How can a nanobody grip a site that mixes acidic side chains, exposed backbone and small nonpolar patches? Polar groups that give up water need replacement partners, while nonpolar surfaces need a close fit. The target here is an Amphi-Trp domain-containing protein from Thermodesulfobacteriota.

Target sequence: MGREKLLFKSEEKKNSAEIVAFLRNIADKIEQDGSMTLLQGEDRVVLDFPSSMTMEIKVEDEEKRRKGTKRTFEIELEWYPDSDYKQRSVVIE

Starting nanobody: EVQLVESGGGLVQTGDSLRLSCAASGSTSSITSTAWFRQAPGKQRELVARVNSYGFFIYADFAKVRFTISRDTAKQTVYLQMSSLRPEDTAVYYCAVNLNYRRYWGQGTQVTVSS

The two are predicted to dock like this:
């Protein structure tokens, strides 16, 4: 069975304006470039996006001993990068 | 792990057509997308067109009518067909491929469009 391989990871404290800017940049790259490069120091990952993906949204609470409840909001985009794709569009001439 | 060689640039006149070629060699079987970019003097590099292995095509607004990207997988070559060329299309044109989460660039080919 497959096991996960970590290709890129980042964890940063950001204020609301920084988060909004980052999310808008991702949206722009998906829409306008179909590709995105993630950079941190020497770490680099280039992603190519298909025209449709599975988007999973998850909200979880985790009880921490000393800090209380930690709430997490997660947006996950999933696709199969190595799948062959054949266009099945109807063409009108 | 992959090498790209662009060709087909040159000096042409307004209204002319030109076809750029990008020949890929090396480990080409896992390429996830191929794109053409261009960079005019003093400007940032910008996407012209992209095609990926998912069958998704993206063209910049200036290219949607006049330019066509295509791929010949047997020859490991990607083309950019440019028509109705204008002086503002003058730039160095770069081929790029995305492979194994990395982007690889060609050295570029100059296209100059005179009025």
């Amino acid at each position: 069975m497959g096991r996960e391989k970590l290709l890129f990871k980042s964890e940063e404290k950001k204020n609301s304006a920084e988060i909004v800017a980052f999310l808008r940049n991702i949206a722009d790259k998906i829409e306008q470039d179909g590709s995105m490069t993630l950079l941190q120091g020497e770490d680099r990952v280039v992603l190519d996006f298909p025209s449709s993906m599975t988007m999973e949204i998850k909200v979880e609470d985790e009880e921490k001993r000393r800090k209380g409840t930690k709430r997490t909001f997660e947006i996950e985009l999933e696709w199969y990068p190595d799948s062959d794709y054949k266009q099945r569009s109807v063409v009108i001439e | 792990e992959v090498q790209l060689v662009e060709s087909g640039g040159g000096l042409v006149q307004t209204g002319d057509s030109l076809r750029l070629s990008c020949a890929a060699s090396g480990s080409t079987s896992s390429i996830t997308s191929t794109a053409w970019f261009r960079q005019a003097p003093g400007k940032q590099r910008e996407l012209v067109a992209r095609v990926n292995s998912y069958g998704f095509f993206i063209y910049a607004d200036f290219a949607k009518v006049r330019f066509t990207i295509s791929r010949d997988t047997a020859k490991q070559t990607v083309y950019l067909q440019m028509s109705s060329l204008r002086p503002e299309d003058t730039a160095v044109y770069y081929c790029a491929v995305n492979l194994n989460y990395r982007r690889y660039w060609g050295q570029g080919t100059q296209v100059t469009v005179s009025s």

All structures and binding effects described here are predicted by computation, not measured. Numbering is sequential along each chain, with no antibody scheme applied. Mutations are always in the binder, and each variant is built on and compared with the reference, the best design so far.

## Variant 1

Problem: What happens with T32G in CDR1 and Y101Q in CDR3?

Solution: The pair is predicted to impair binding severely, leaving no reliable pose. In the reference, Thr32 hydrogen-bonds to and packs against target Asp48, while Tyr101 rests on target Leu7, Val45 and Leu47. Glycine has no hydroxyl and glutamine is a polar partner for a nonpolar patch, so either could be responsible.

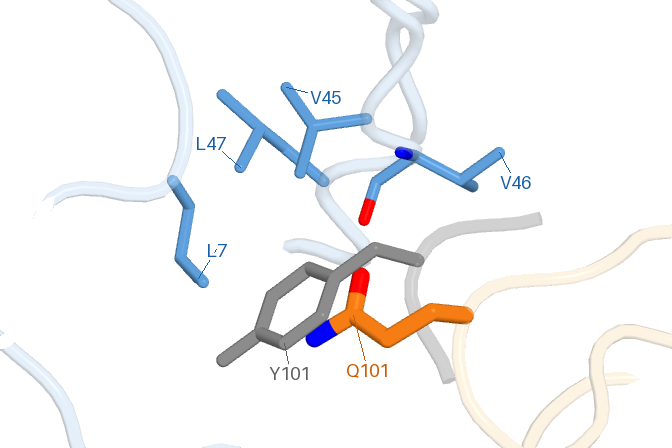
Y101Q beside target Leu7, Val45, Val46 and Leu47, with the old side chain gray, the new one orange and target residues blue. Only one of the repeated predictions is pictured each time, with dashes for its possible hydrogen bonds; the discussion ignores those that don't recur across predictions.

## Variant 2

Problem: How does Y54I in CDR2 fare with R102Y and R103H in CDR3?

Solution: The trio is predicted to be highly damaging, and its placement is uncertain. Tyr54 covers target Asp48, Phe49, Pro50, Trp79 and Pro81, hydrogen-bonding to Trp79 and the Pro81 backbone, bonds isoleucine's side chain cannot make. Histidine may also fall short of target Ser35, Arg103's hydrogen-bond partner. Arg102 only grazes target Val46.

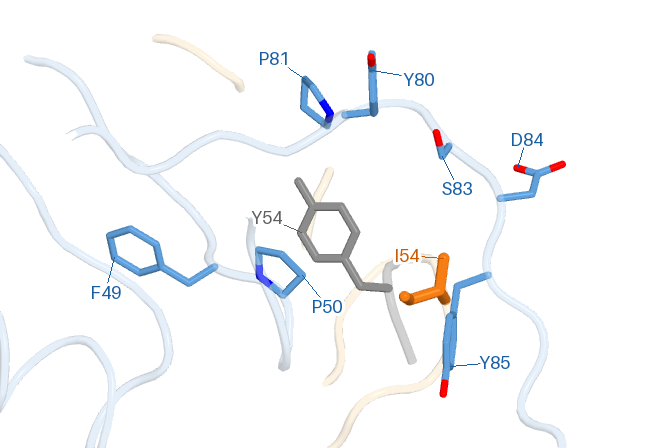
Y54I overlaid on the reference pose, near target Phe49, Pro50 and Pro81.

## Variant 3

Problem: What does Y54M do alone?

Solution: It is predicted to impair binding greatly. Methionine is flexible and nonpolar, lacking the ring and hydroxyl that tyrosine presents around target Trp79 and Pro81. Those losses may matter in this background, but there is no dependable pose to inspect.

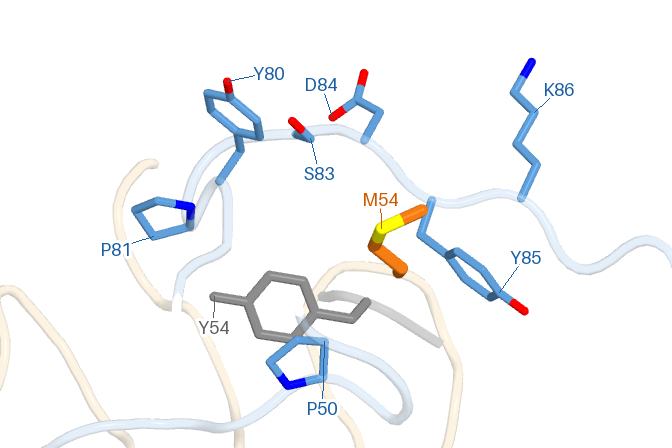
Y54M overlaid on the reference pose, near target Pro50, Tyr80 and Pro81.

## Variant 4

Problem: What follows from S53H in CDR2 with Y101V?

Solution: The pair is predicted to be tolerated, with no clear gain. His53 bonds to the backbone of target Ser83, which serine only brushes, and binder Ser33 adds a backbone-mediated bond to target Asp48. Val101 loses target Leu47 but keeps Leu7, Val45 and the backbone-to-backbone bond with Val46, suggesting that a ring is optional here. The reference stays.

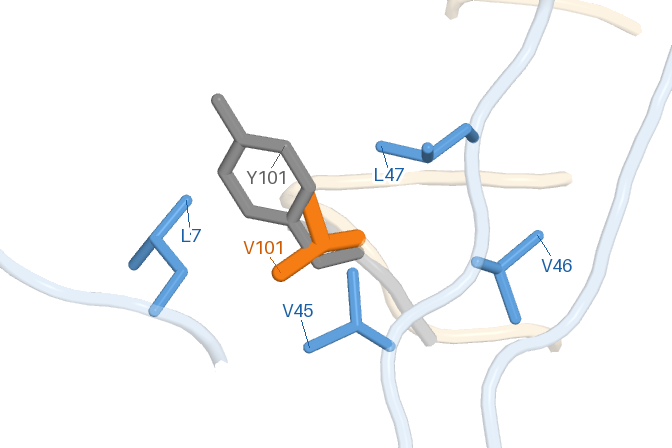
Y101V beside target Leu7, Val45, Val46 and Leu47.

## Variant 5

Problem: What about Y54D and F56Y, both in CDR2?

Solution: Together they are predicted to be damaging, and no convincing pose emerges. Aspartate replaces Tyr54's broad packing surface with a negative charge near target Asp48, a plausible cost. The hydroxyl added to Phe56, which lies against target Ser51, cannot be judged separately.

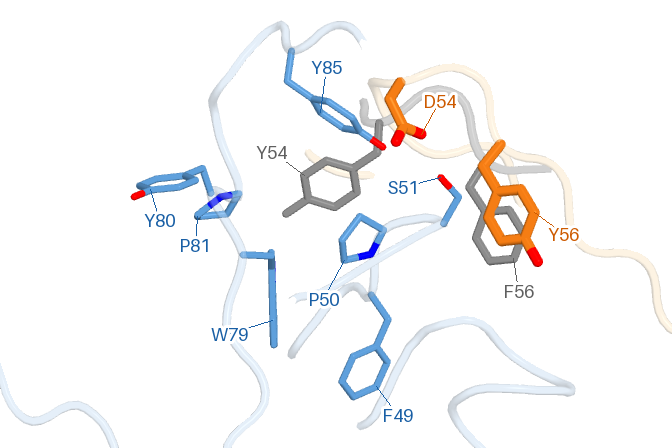
Y54D and F56Y near target Phe49, Pro50, Ser51 and Trp79.

## Variant 6

Problem: What is the effect of S53N alone?

Solution: Predicted binding is essentially unchanged, so the reference stands. Ser53 skims target Pro81, Ser83 and Tyr85, and asparagine finds no lasting partner. Binder Arg50 loses its salt bridge to target Asp48, without an evident penalty.

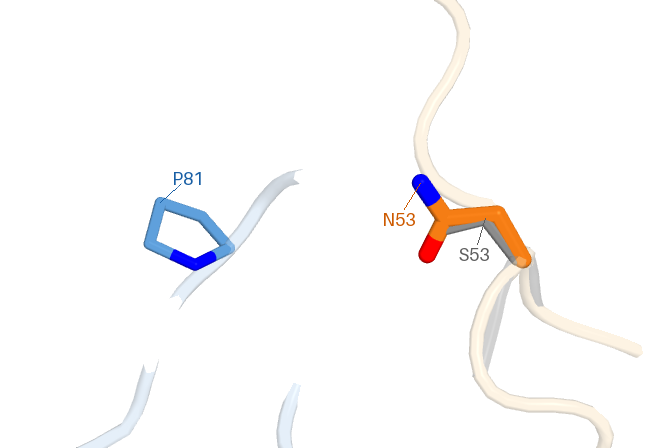
S53N beside target Pro81.

## Variant 7

Problem: How do S33M in CDR1 and G55A in CDR2 perform?

Solution: They are predicted to impair binding sharply, with no trustworthy pose. Methionine cannot replace the hydroxyl of Ser33, which hydrogen-bonds to target Asp48. Gly55 scarcely meets target Tyr85, but alanine might restrict the loop's backbone.

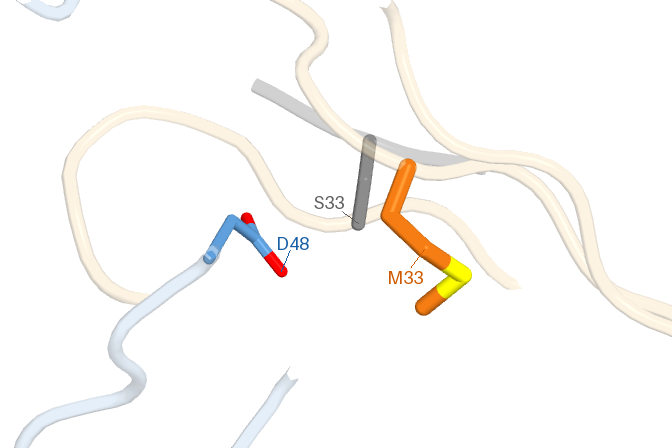
S33M beside target Asp48.

## Variant 8

Problem: What results from R50Q, Y54K and G55F in CDR2?

Solution: This combination is predicted to be very damaging, and the pose is unresolved. Arg50 forms salt bridges with target Asp33 and Asp48, which neutral glutamine cannot do. Lysine brings charge to Tyr54's largely nonpolar seat, and phenylalanine adds bulk in place of glycine. Any of these could contribute.

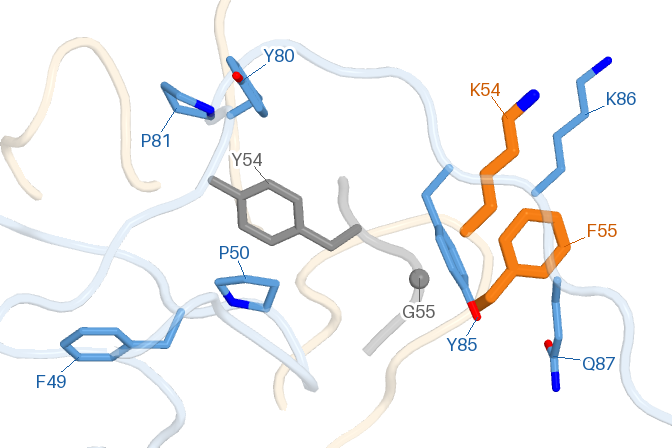
Y54K and G55F overlaid on the reference pose, near target Pro50, Pro81 and Tyr85.

## Variant 9

Problem: What happens when Y54M joins L99S and Y101L in CDR3?

Solution: The trio is predicted to improve binding and becomes the reference. Met54 packs on target Asp48, Phe49, Pro50 and Trp79 without tyrosine's hydrogen bonds. Leu101 keeps target Leu7, Val45 and the Val46 backbone bond, while binder Arg50 loses its bridge to Asp48. Neither residue at position 99 makes steady contact.

These contacts do not explain the gain. Since Y54M alone is predicted to be damaging, its effect evidently depends on the accompanying mutations.

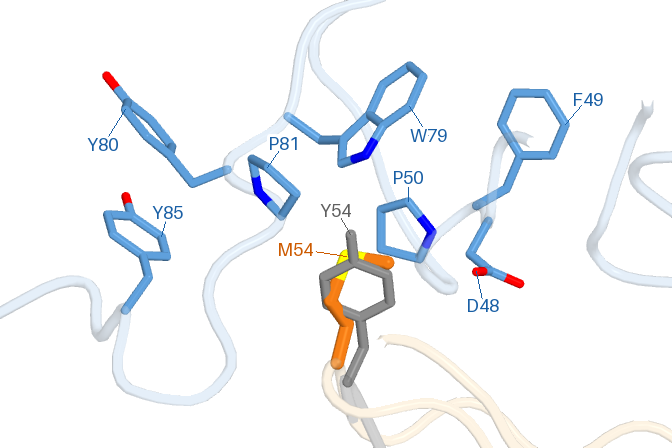
Y54M among target Asp48, Phe49, Pro50, Trp79 and Pro81.

## Variant 10

Problem: How does the new reference respond to S33R and S53V?

Solution: A large loss of binding is predicted, with no reliable pose. Arginine might seem a natural partner for target Asp48, but it may be too long for the space where Ser33 bonds. Valine alters only a glancing contact with target Pro81 and Ser83, though its share is unknown.

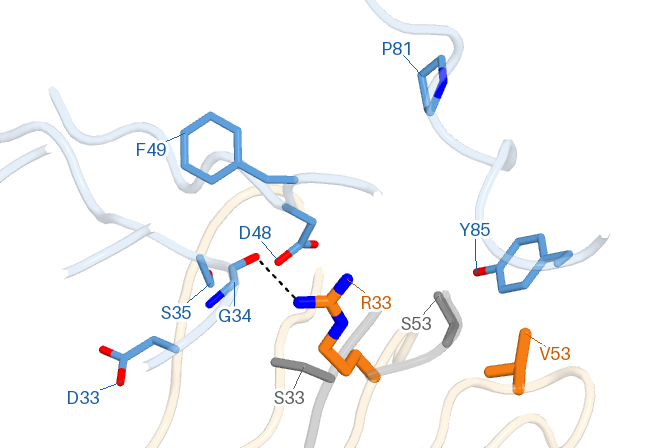
S33R and S53V near target Asp33, Ser35, Asp48 and Pro81.

## Variant 11

Problem: What does the reversion L101Y do?

Solution: It is predicted to be tolerated but brings no advantage, so leucine stays. Tyrosine regains target Leu47 and keeps the Leu7, Val45 and Val46 contacts. The extra packing appears dispensable, and the result hints that L99S, more than Y101L, helps accommodate Met54.

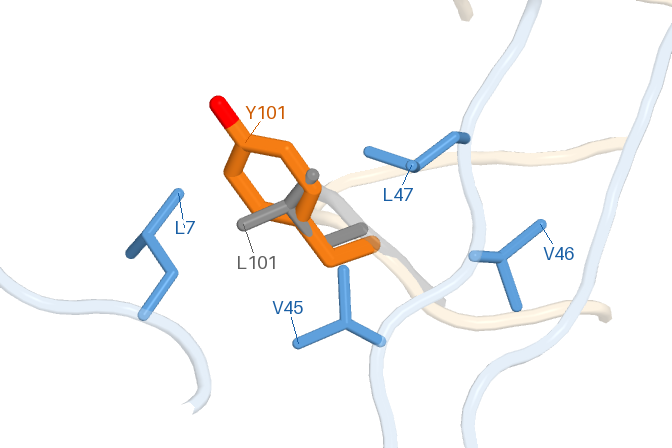
L101Y beside target Leu7, Val45, Val46 and Leu47.

## Variant 12

Problem: What comes of S33D, N52T and R102I, one in each CDR?

Solution: They are predicted to impair binding heavily, leaving the pose in doubt. Aspartate in place of Ser33 would face target Asp48, inviting repulsion. Threonine may not reach the target Phe49 backbone as Asn52 does, and isoleucine removes a charge at the fringe near target Val46.

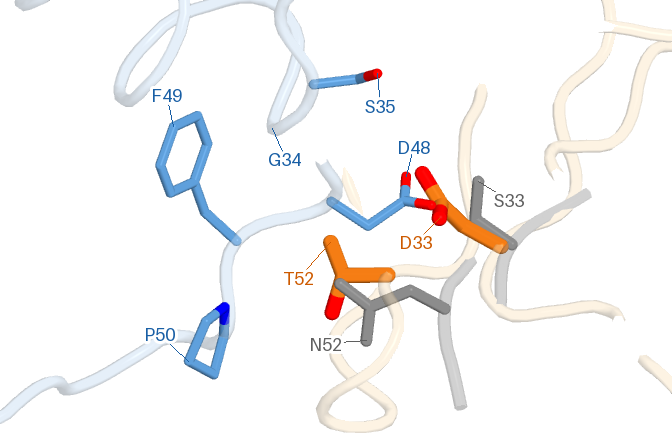
S33D and N52T overlaid on the reference pose, near target Ser35, Asp48 and Phe49.

## Variant 13

Problem: What if T32S accompanies S53N?

Solution: The pair is predicted to be advantageous and is carried forward. Ser32 keeps threonine's hydrogen bond and packing with target Asp48, so the methyl group seems unnecessary. Asn53 turns a faint contact into a hydrogen bond with the target Pro81 backbone. That bond may help, but S53N makes no difference in the starting background, and neither mutation is isolated here.

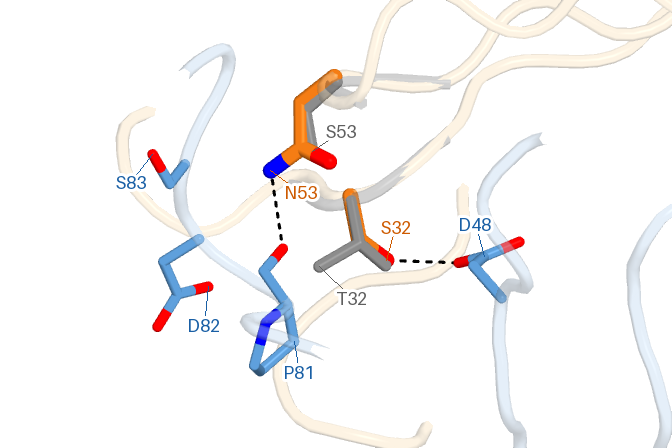
T32S and S53N near target Asp48, Pro81, Asp82 and Ser83.

## Variant 14

Problem: What is the effect of N98T in CDR3?

Solution: This single mutation is predicted to be severely damaging, and no credible pose remains. Asn98 hydrogen-bonds to target Ser35 and Asp48 while packing on Val46 and Asp48. Threonine is also polar, but its shorter, branched side chain probably cannot span both partners as the amide does.

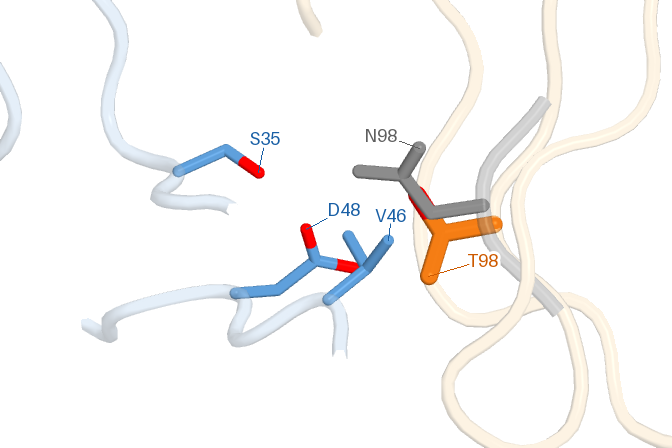
N98T beside target Ser35, Val46 and Asp48.

## Variant 15

Problem: How does S33K fare with the reversion M54Y?

Solution: Predicted binding falls steeply, and placement becomes uncertain. Lysine replaces the small hydrogen-bond partner of target Asp48 with a long chain, making crowding a plausible cause. Tyrosine fits the starting design, but may not suit this background, where Met54 now also packs on target Pro81.

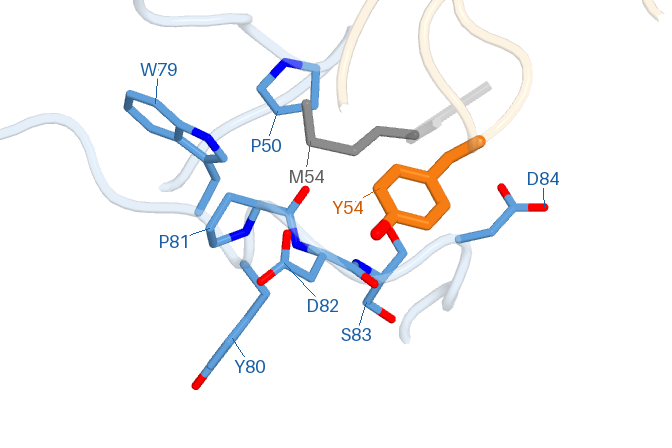
M54Y overlaid on the reference pose, near target Pro50, Trp79 and Pro81.

## Variant 16

Problem: What do N53D and R102N do together?

Solution: They are predicted to impair binding substantially, with no dependable pose. Aspartate cannot donate Asn53's hydrogen bond to the target Pro81 backbone, and it brings negative charge near target Asp82. Arg102 hardly contacts the target, but losing its positive charge could also count against an acidic site.

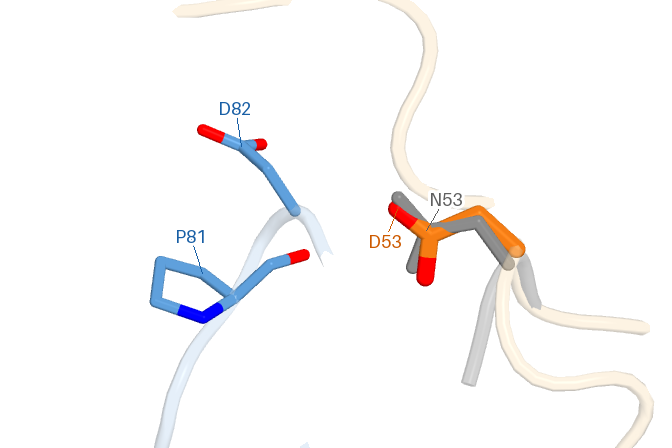
N53D overlaid on the reference pose, near target Pro81 and Asp82.

## Variant 17

Problem: What happens with F56R in CDR2?

Solution: It is predicted to improve binding and becomes the reference. Arginine keeps phenylalanine's packing on target Pro50 and Ser51 and adds hydrogen bonds to the backbones of target Ile30 and Phe49. Its long stem and hydrogen-donating tip apparently suit this spot, outweighing binder Ile58's lost contact with target Gln32.

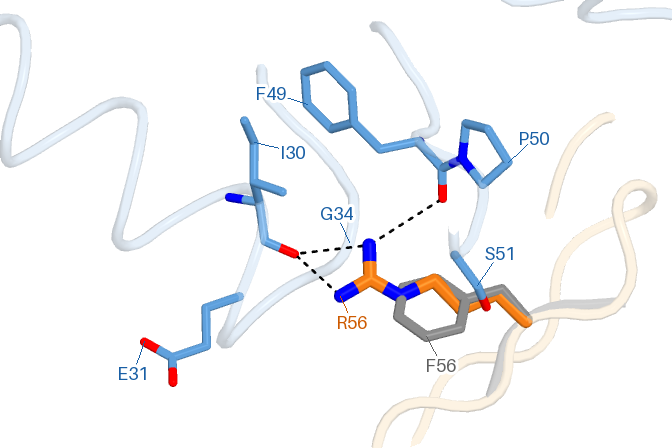
F56R among target Ile30, Phe49, Pro50 and Ser51.

## What the target wants

The best design is variant 17, carrying T32S, S53N, Y54M, F56R, L99S and Y101L. It is predicted to bind far better than the start, with moderate confidence in the modelled interface.

Final nanobody: EVQLVESGGGLVQTGDSLRLSCAASGSTSSISSTAWFRQAPGKQRELVARVNNMGRFIYADFAKVRFTISRDTAKQTVYLQMSSLRPEDTAVYYCAVNSNLRRYWGQGTQVTVSS

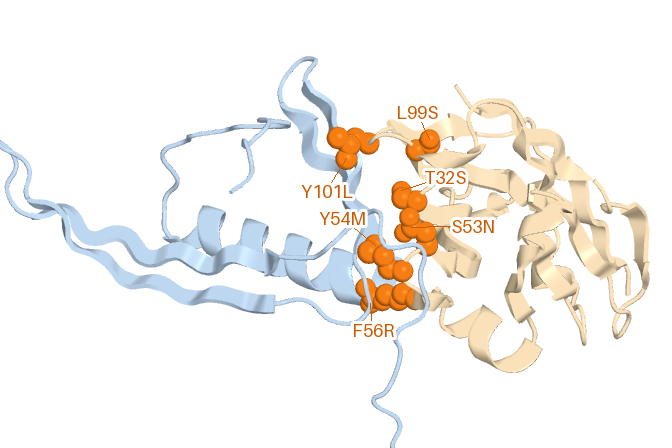
The final complex, with the target pale blue, the binder pale orange and side chains that differ from the start as orange spheres.

The predictions favor compact polar partners around target Asp48: hydroxyls at binder positions 32 and 33, and Asn98, which also reaches target Ser35. Binder Arg50 pairs with both target Asp33 and Asp48 in the final model. Exposed target backbone suits hydrogen-bonding side chains, with binder Asn52 meeting Phe49, Asn53 meeting Pro81, and Arg56 meeting Ile30 and Phe49.

Nonpolar packing comes from binder position 54, against target Pro50 and Trp79, and position 101, against target Leu7 and Val45. Methionine at 54 is favored only in designs that also carry Ser99, whereas 101 accepts leucine, tyrosine or, alongside His53, valine.

The predictions argue against threonine at 98 and against Y54M alone. They also disfavor long or charged residues at 33, acidic residues at 53 or 54, and replacing Arg102, although these changes appear only in combinations, so their individual costs remain uncertain.